A lysine, set on a loop between another lysine and a phenylalanine, marked the site where a nanobody met its target, a CoA-binding domain-containing protein from Bacteroidia.

Target sequence: MKVTKNQIDTFLEPKKLAVAGVSRNEKKFGHVVFKELSKHGYEVLPINPKTDNINGTTCYPDVESLPENIDSILILTPKFETDKILQSSIKRGIKNIWVQQSSDTKETLRIAEEYEKEIILNKCIFMFAEPIRGVHKFHRTINKIFGALPK

Starting nanobody: QVQLVESGGGLVQAGGSLRLSCAASGSGITSVAGGWYRQAPGKERELVAAIDLNGDTNYADSVKGRFTISRDNAKNTVYLQMNSLKPEDTAVYYCNFLLSVRDDGITEQEMYWGKGTPVTVSS

Co-folded model of the target and the binder:
């Protein structure tokens, strides 16, 4: 399945998204994504069934509990959880779905092929750098996120 | 558990070359994605080059055609070959890894930063 530049731009420009696979463990990528996107002006709605709060932000137990106005989801779950979250996102009608590189399986690809709307697969949100106009601000945000030195 | 070993920086004349490496060691590492950022004095940190788990690469416009990023998954190591160096390439270069780590049968991604490798390009 081919990922278009317009899909990436559409996913990134609202600065509001749900993120599945966010944990309290600061080393885990989901925590890093949540923390850094929030710091850079994104409204991030974390999904984690095991807690109701991450760093003072309300955490949602599942996709079904998200507010109605959420149109984008980033899926960072371990492979064994990803397909359930993806199918819930499709059933909920979420328009812009990104499955993080390393979260997908062969079944993930099959689900995406059956779903007529294109899904961003097999791309790392933090490794992606676009020099294009609409994405230029996000590229700067990504550079700042990676520019924060761990102590 | 995970440790990063950085090497390859230093002082070089303009037009010269350097090769940076960053190796991750630790139990459970199954794959490596990563790259380099750099920060010159008085400037913000910027992406230089990145390579993902599929081996796809991305470069800052200022280094395209001069720098090459590569990866050795067997050694959990990424490399940055820097050719045709210019004084404006002077900076501290930080490697950043996104590692796939298997623990108790579950594979998850973890992020690590290097301490930084100074590079000085004299004219």
């Amino acid at each position: 399945m081919k990922v278009t530049k317009n899909q990436i731009d559409t996913f990134l420009e609202p600065k509001k998204l749900a993120v599945a696979g966010v944990s309290r463990n600061e080393k885990k990528f989901g925590h890093v994504v949540f923390k850094e996107l929030s710091k850079h002006g994104y409204e991030v709605l974390p999904i984690n069934p095991k807690t109701d709060n991450i760093n003072g932000t309300t955490c949602y137990p599942d996709v079904e509990s998200l507010p109605e106005n959420i149109d984008s989801i980033l899926i960072l779950t371990p492979k064994f959880e990803t397909d359930k979250i993806l199918q819930s996102s499709i059933k909920r009608g979420i328009k812009n779905i990104w499955v993080q590189q390393s979260s997908d399986t062969k079944e993930t690809l099959r689900i995406a092929e059956e779903y007529e709307k294109e899904i961003i697969l097999n791309k790392c949100i933090f490794m992606f750098a676009e020099p294009i106009r609409g994405v230029h601000k996000f590229h700067r945000t990504i550079n700042k996120i990676f520019g924060a030195l761990p102590k | 558990q995970v440790q990063l070993v950085e090497s390859g920086g230093g002082l070089v004349q303009a037009g010269g070359s350097l090769r940076l490496s960053c190796a991750a060691s630790g139990s459970g590492i199954t794959s490596v994605a990563g790259g380099w950022y750099r920060q010159a004095p008085g400037k913000e940190r910027e992406l230089v080059a990145a390579i993902d788990l599929n081996g796809d690469t991305n470069y800052a416009d200022s280094v395209k055609g001069r720098f090459t990023i590569s990866r050795d998954n067997a050694k959990n190591t990424v490399y940055l070959q820097m050719n045709s160096l210019k004084p404006e390439d002077t900076a501290v270069y930080y490697c950043n890894f996104l590692l796939s780590v298997r623990d108790d049968g579950i594979t998850e991604q973890e992020m690590y930063w290097g301490k930084g490798t100074p590079v000085t390009v004299s004219s």

All structures and binding outcomes here were predicted by computer, and none was measured. Numbering runs sequentially along each chain, without an antibody scheme.

That lysine, target K28, formed salt bridges with E108 and E110 in the binder's CDR3, while binder Q109 and M111 paired backbone to backbone with target F29 and K27. CDR2 lay against target Q101, N122 and K123. Each candidate was made from the best design so far, called the parent, and compared with it.

The first candidate, G35Y with E110D, likely diminished binding, according to the model. G35 in CDR1 had only grazed target M127, while E110 had rested on target K27 and K28. A tyrosine may have been too large, or an aspartate too short, but no reliable pose emerged to tell which.

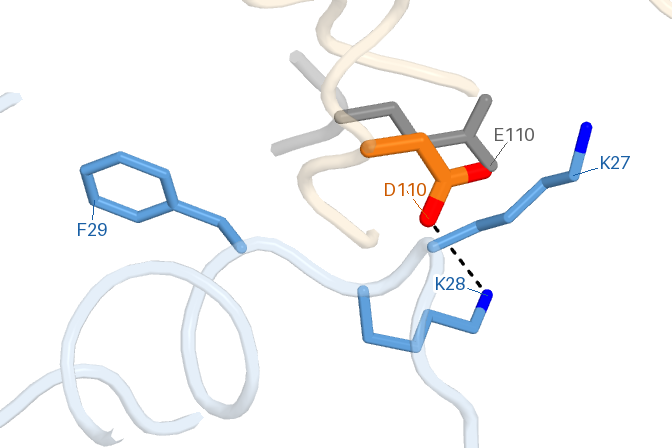
E110D beside target K27, K28 and F29, with the old side chain gray, the new one orange and the target's residues blue. Here and below, any dashes link polar atoms that lie close in one sampled model; the description keeps to bonds found in a majority of the models.

With D103R and E108D in CDR3, the predicted interaction benefited, and this candidate became the parent. Binder position 103 had no stable contact before or after. D108 kept the salt bridge to target K28 and the packing on target P78, although the pose moved and binder E110 lost its bridge. The contacts did not explain the gain.

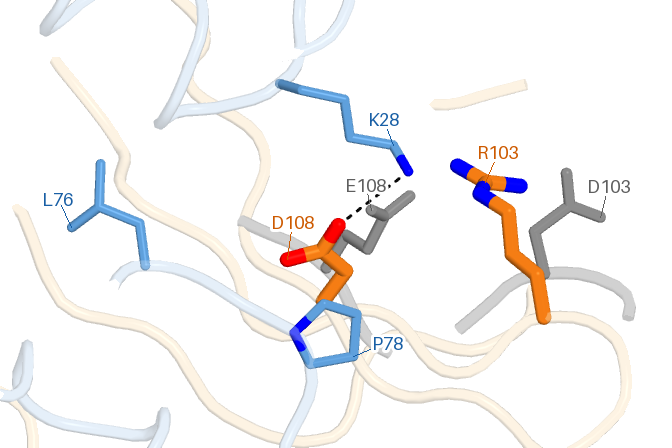
E108D and D103R, shown with target K28, L76 and P78.

When T107S was introduced into CDR3, modelled binding weakened. Threonine and serine both merely brushed target P78, but the neighboring binder D108 stopped packing on that proline. The threonine's methyl group may have helped to shape the loop.

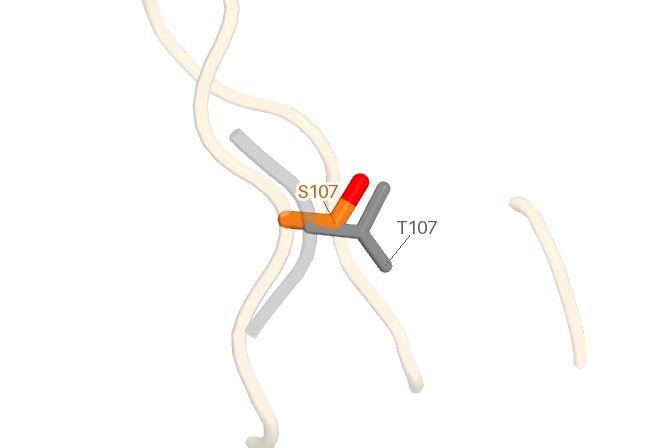
T107S, with no target residue near enough to be drawn.

The candidate carrying L98H and Y112F was predicted to fall far behind the parent. In CDR3, L98 had packed against target F29 and F128, and Y112 against target K27. The new complex could not be placed with confidence. A polar histidine might suit those aromatic rings poorly, though the tyrosine's lost hydroxyl could also have mattered.

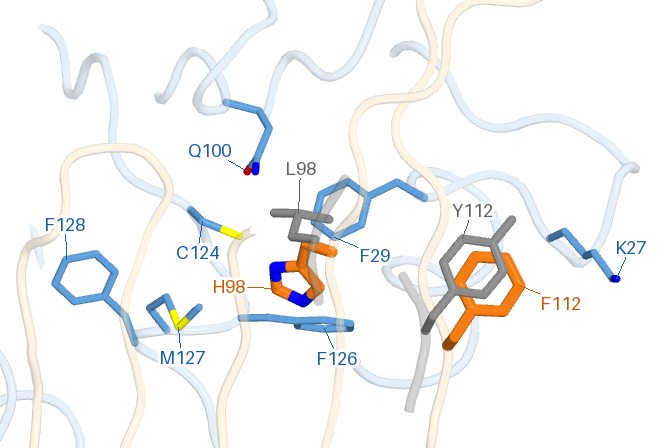
L98H and Y112F, shown with target K27, F29 and F128.

By the model's account, D56E in CDR2 likely had no effect on binding. The aspartate had no lasting contact in this parent, whereas the longer glutamate reached target K123 in a shifted pose. It also approached target E130, so repulsion may have offset the new salt bridge. The parent was retained.

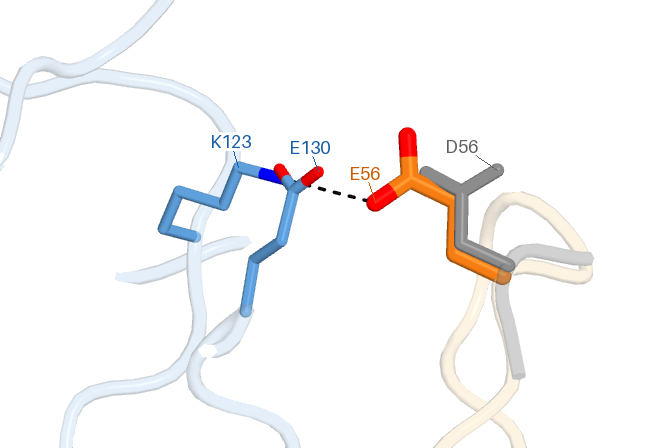
D56E with target K123 and E130.

The computed interaction was essentially unaffected by T57L and N58I, and neither was kept. In CDR2, position 57 stayed out of steady contact, while I58 turned a glancing touch on target M127 into packing. As the pose moved, binder D56 gained a bridge to target K123 and binder D108 came off target P78, perhaps an even trade.

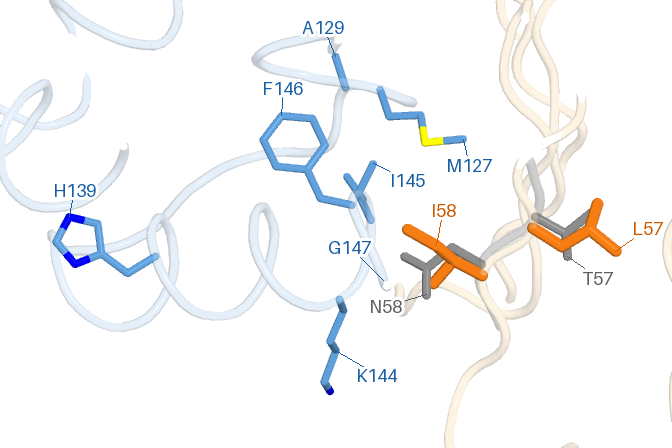
N58I and T57L, shown with target residues including M127 and A129.

When Q109F was made in CDR3, predicted binding weakened sharply, leaving no dependable pose. The glutamine had paired its backbone with target F29, hydrogen-bonded to the backbone of target Q101 and packed on target S102. A phenyl ring offers no such hydrogen bond and was probably too bulky for this polar niche.

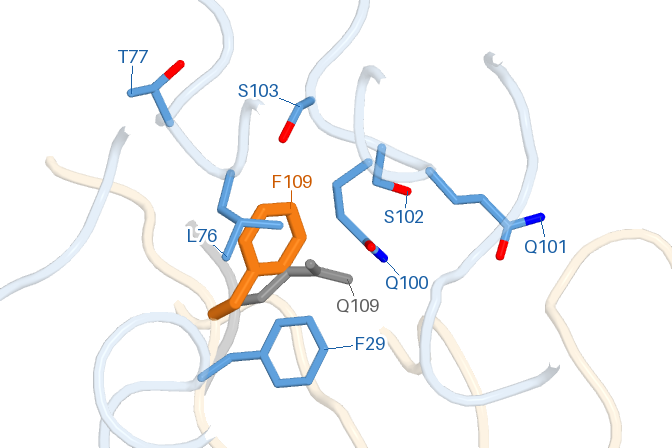
Q109F among target F29, Q100, Q101, S102 and S103.

L53I in CDR2 came out ahead in the prediction and was carried forward. Leucine had lain against target Q101 and S102, while isoleucine touched only Q101. However, the binder resettled so that its V32 packed on both, and its framework Y37 met target F126. The gain may have come from this new seating.

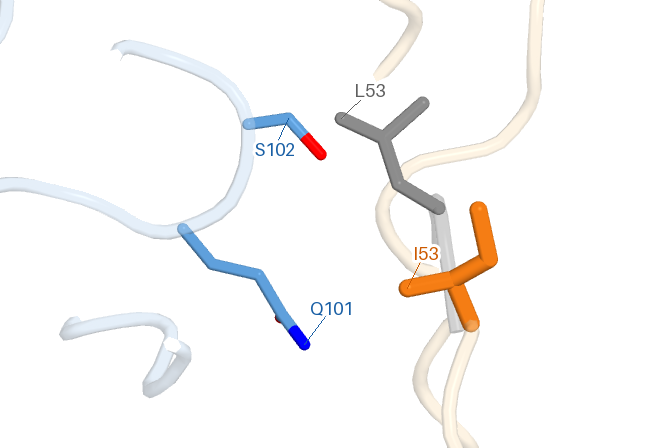
L53I beside target Q101 and S102.

The model indicated that D108Y with Y112N likely diminished binding greatly, and it found no trustworthy pose. One edit removed the charge that paired with target K28, and the other removed the ring that lay on target K27. Either loss could have loosened CDR3 from the lysine loop.

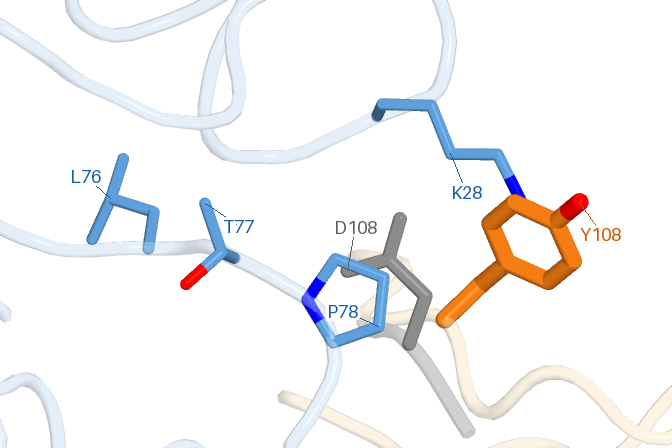
D108Y with target K28, L76, T77 and P78.

With I53R and N54Y, the modelled interaction was about the same, so the parent stayed. Binder position 53 exchanged packing on target Q101 for a hydrogen bond to target S102. Position 54 did the reverse, giving up a hydrogen bond to target N122 to pack on it and on Q101. This edge of CDR2 seemed to accept larger side chains.

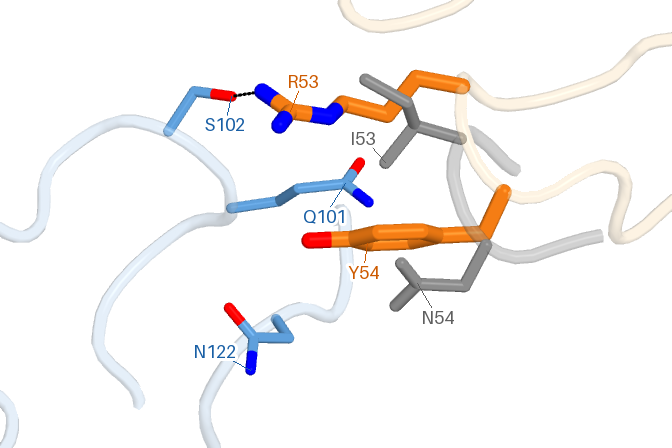
N54Y and I53R with target Q101, S102 and N122.

When D52M and D56G entered CDR2, computed binding became much weaker. M52 still packed on target Q101, but lost the aspartate's hydrogen bond to it and the contact with target M127. Glycine gave up the bridge that D56 made to target K123 in this parent. The pose also shifted, separating binder T107 from target K79 and breaking binder N54's bond to target N122. The polar losses probably added up.

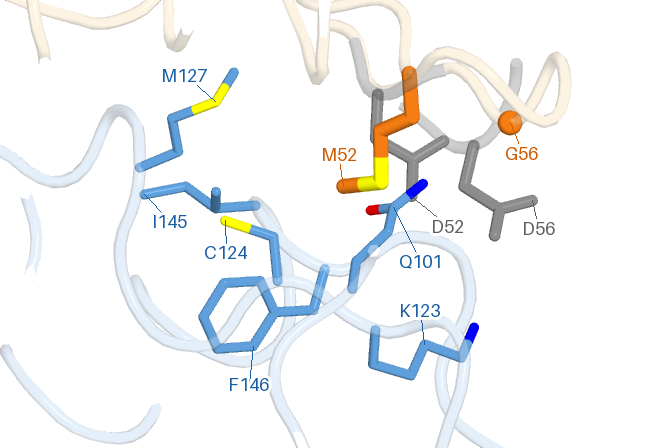
D52M and D56G, shown with target Q101, K123 and M127.

N58P with D108G was expected to finish behind the parent. P58 packed on target M127, but could not donate the asparagine's hydrogen bond to its backbone. G108 hardly reached target K28, losing both the salt bridge and the packing on target P78. Either edit could have accounted for the decline.

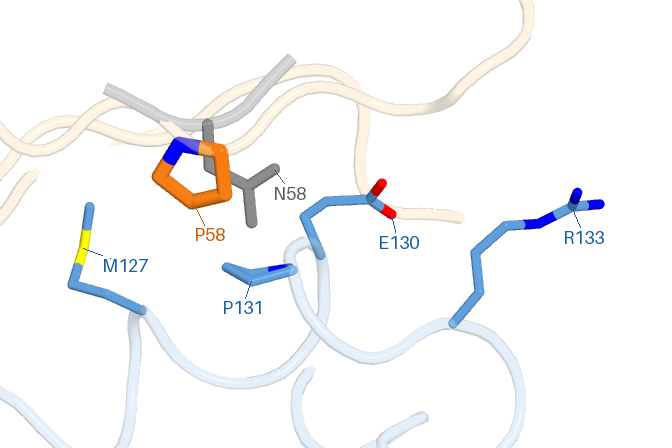
N58P with target M127, E130, P131 and R133.

Judging from the model, D56E with D104N likely enhanced binding, and both edits passed to the new parent. E56 preserved the bridge to target K123, and position 104 in CDR3 made no stable contact either way, so the contacts offered no explanation. D56E alone had been neutral, but in a different parent, which left the credit uncertain.

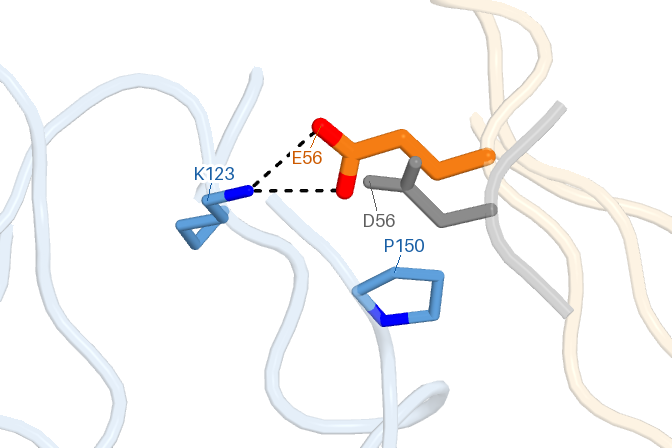
D56E with target K123 and P150.

The predicted interaction benefited from A50P and I51W in CDR2, and both were kept. P50 retained alanine's contact with target M127 and added target R133, whereas W51, like the isoleucine, only skimmed M127. In the altered pose, binder N54 bonded to the backbone of target N122, while binder D52 left target Q101 and binder Y37 left target F126. The proline's extra packing may have helped, but neither edit was tested alone.

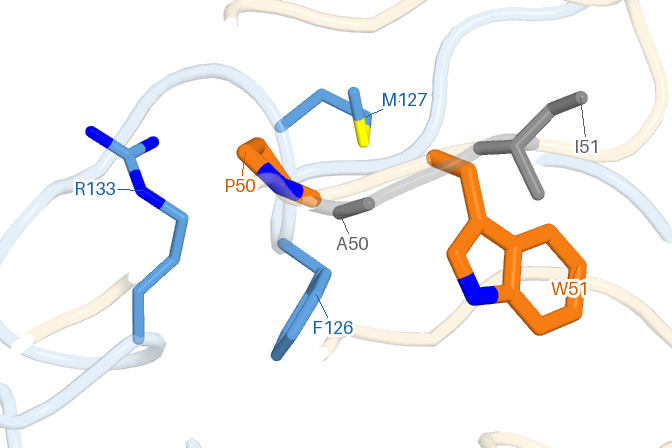
A50P and I51W with target F126, M127 and R133, the old binder laid onto the new pose.

When P50F and Q109T were introduced, modelled binding fell steeply, and no convincing pose remained. Phenylalanine may have crowded target M127 and R133, where proline had fitted. Threonine was probably too short to reproduce glutamine's hydrogen bonds to target Q100, S103 and the Q101 backbone.

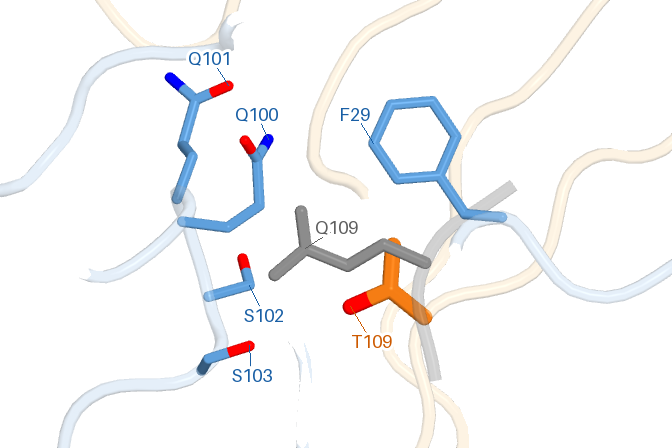
Q109T among target F29, Q100, Q101, S102 and S103.

S100N in CDR3 was predicted to trail the parent. Both side chains made only faint contact with target S102, but farther along the loop, binder T107 lost its hold on target K79 and binder D108 slipped off target P78. The larger side chain may have acted by disturbing the loop's shape.

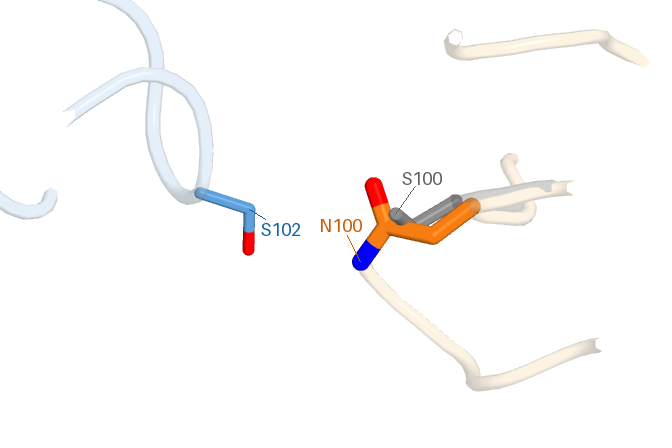
S100N beside target S102.

On the model's evidence, the reversion D108E likely diminished binding. Glutamate still bridged to target K28 and packed on target P78. Yet the pose shifted, costing binder T107 its backbone bond and packing with target K79, and binder Q109 its bond to target S103. This single edit suggested that the shorter acid let its neighbors sit better.

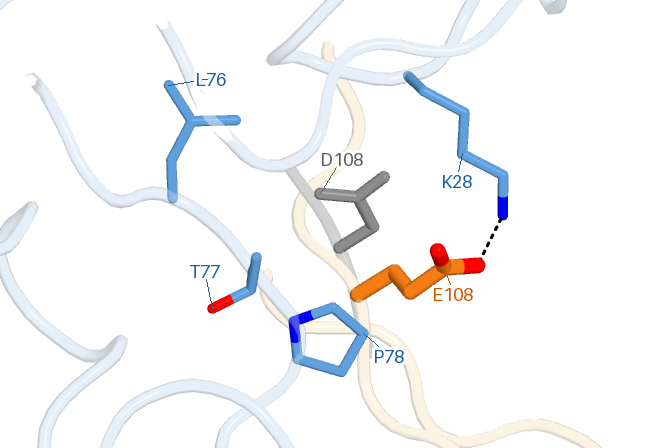
D108E with target K28, L76, T77 and P78.

With L98G and Y112F, the computed interaction suffered heavily, and the binder could not be reliably positioned. Glycine removed the side chain that had packed on target F29, and phenylalanine removed the hydroxyl from the ring against target K27. Because Y112F accompanied both edits of L98, the blame could not be placed on the leucine's loss alone.

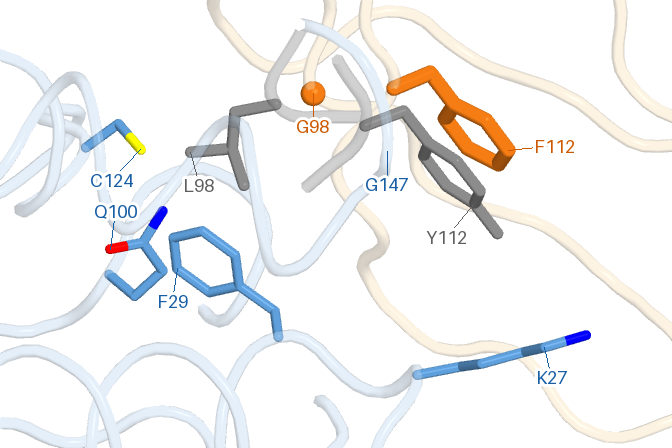
L98G and Y112F, shown with target K27, F29 and Q100.

The best design carried A50P, I51W, L53I, D56E, D103R, D104N and E108D. Its interface was modelled with confidence, and its predicted binding was far better than that of the starting nanobody.

Final nanobody: QVQLVESGGGLVQAGGSLRLSCAASGSGITSVAGGWYRQAPGKERELVAPWDINGETNYADSVKGRFTISRDNAKNTVYLQMNSLKPEDTAVYYCNFLLSVRRNGITDQEMYWGKGTPVTVSS

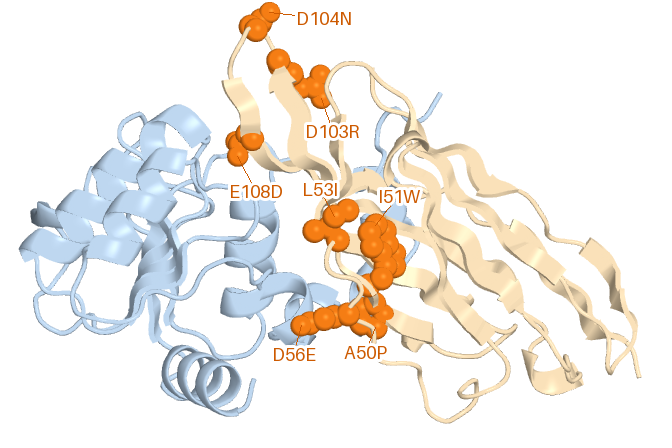
The whole final complex, with the target pale blue, the binder pale orange and the side chains that differ from the start as orange spheres.

Overall, the predictions favored a CDR3 fitted closely to the target's lysine loop. That meant a short acid at binder position 108 for target K28, threonine at 107 beside target K79, and glutamine at 109 for the polar niche of target Q100 to S103. Serine was preferred to asparagine at binder position 100. Binder L98 against target F29, E110 against target K28 and Y112 against target K27 also seemed worth keeping, although they were changed only in paired edits.

In CDR2, the predictions favored a compact residue at 50 against target M127 and R133, aspartate at 52, isoleucine over leucine at 53, and an acid at 56 facing target K123, with some freedom at 53, 54, 57 and 58. They went against candidates that removed the acids at the interface, replaced binder L98, or put an aromatic ring at binder position 35, 50 or 109.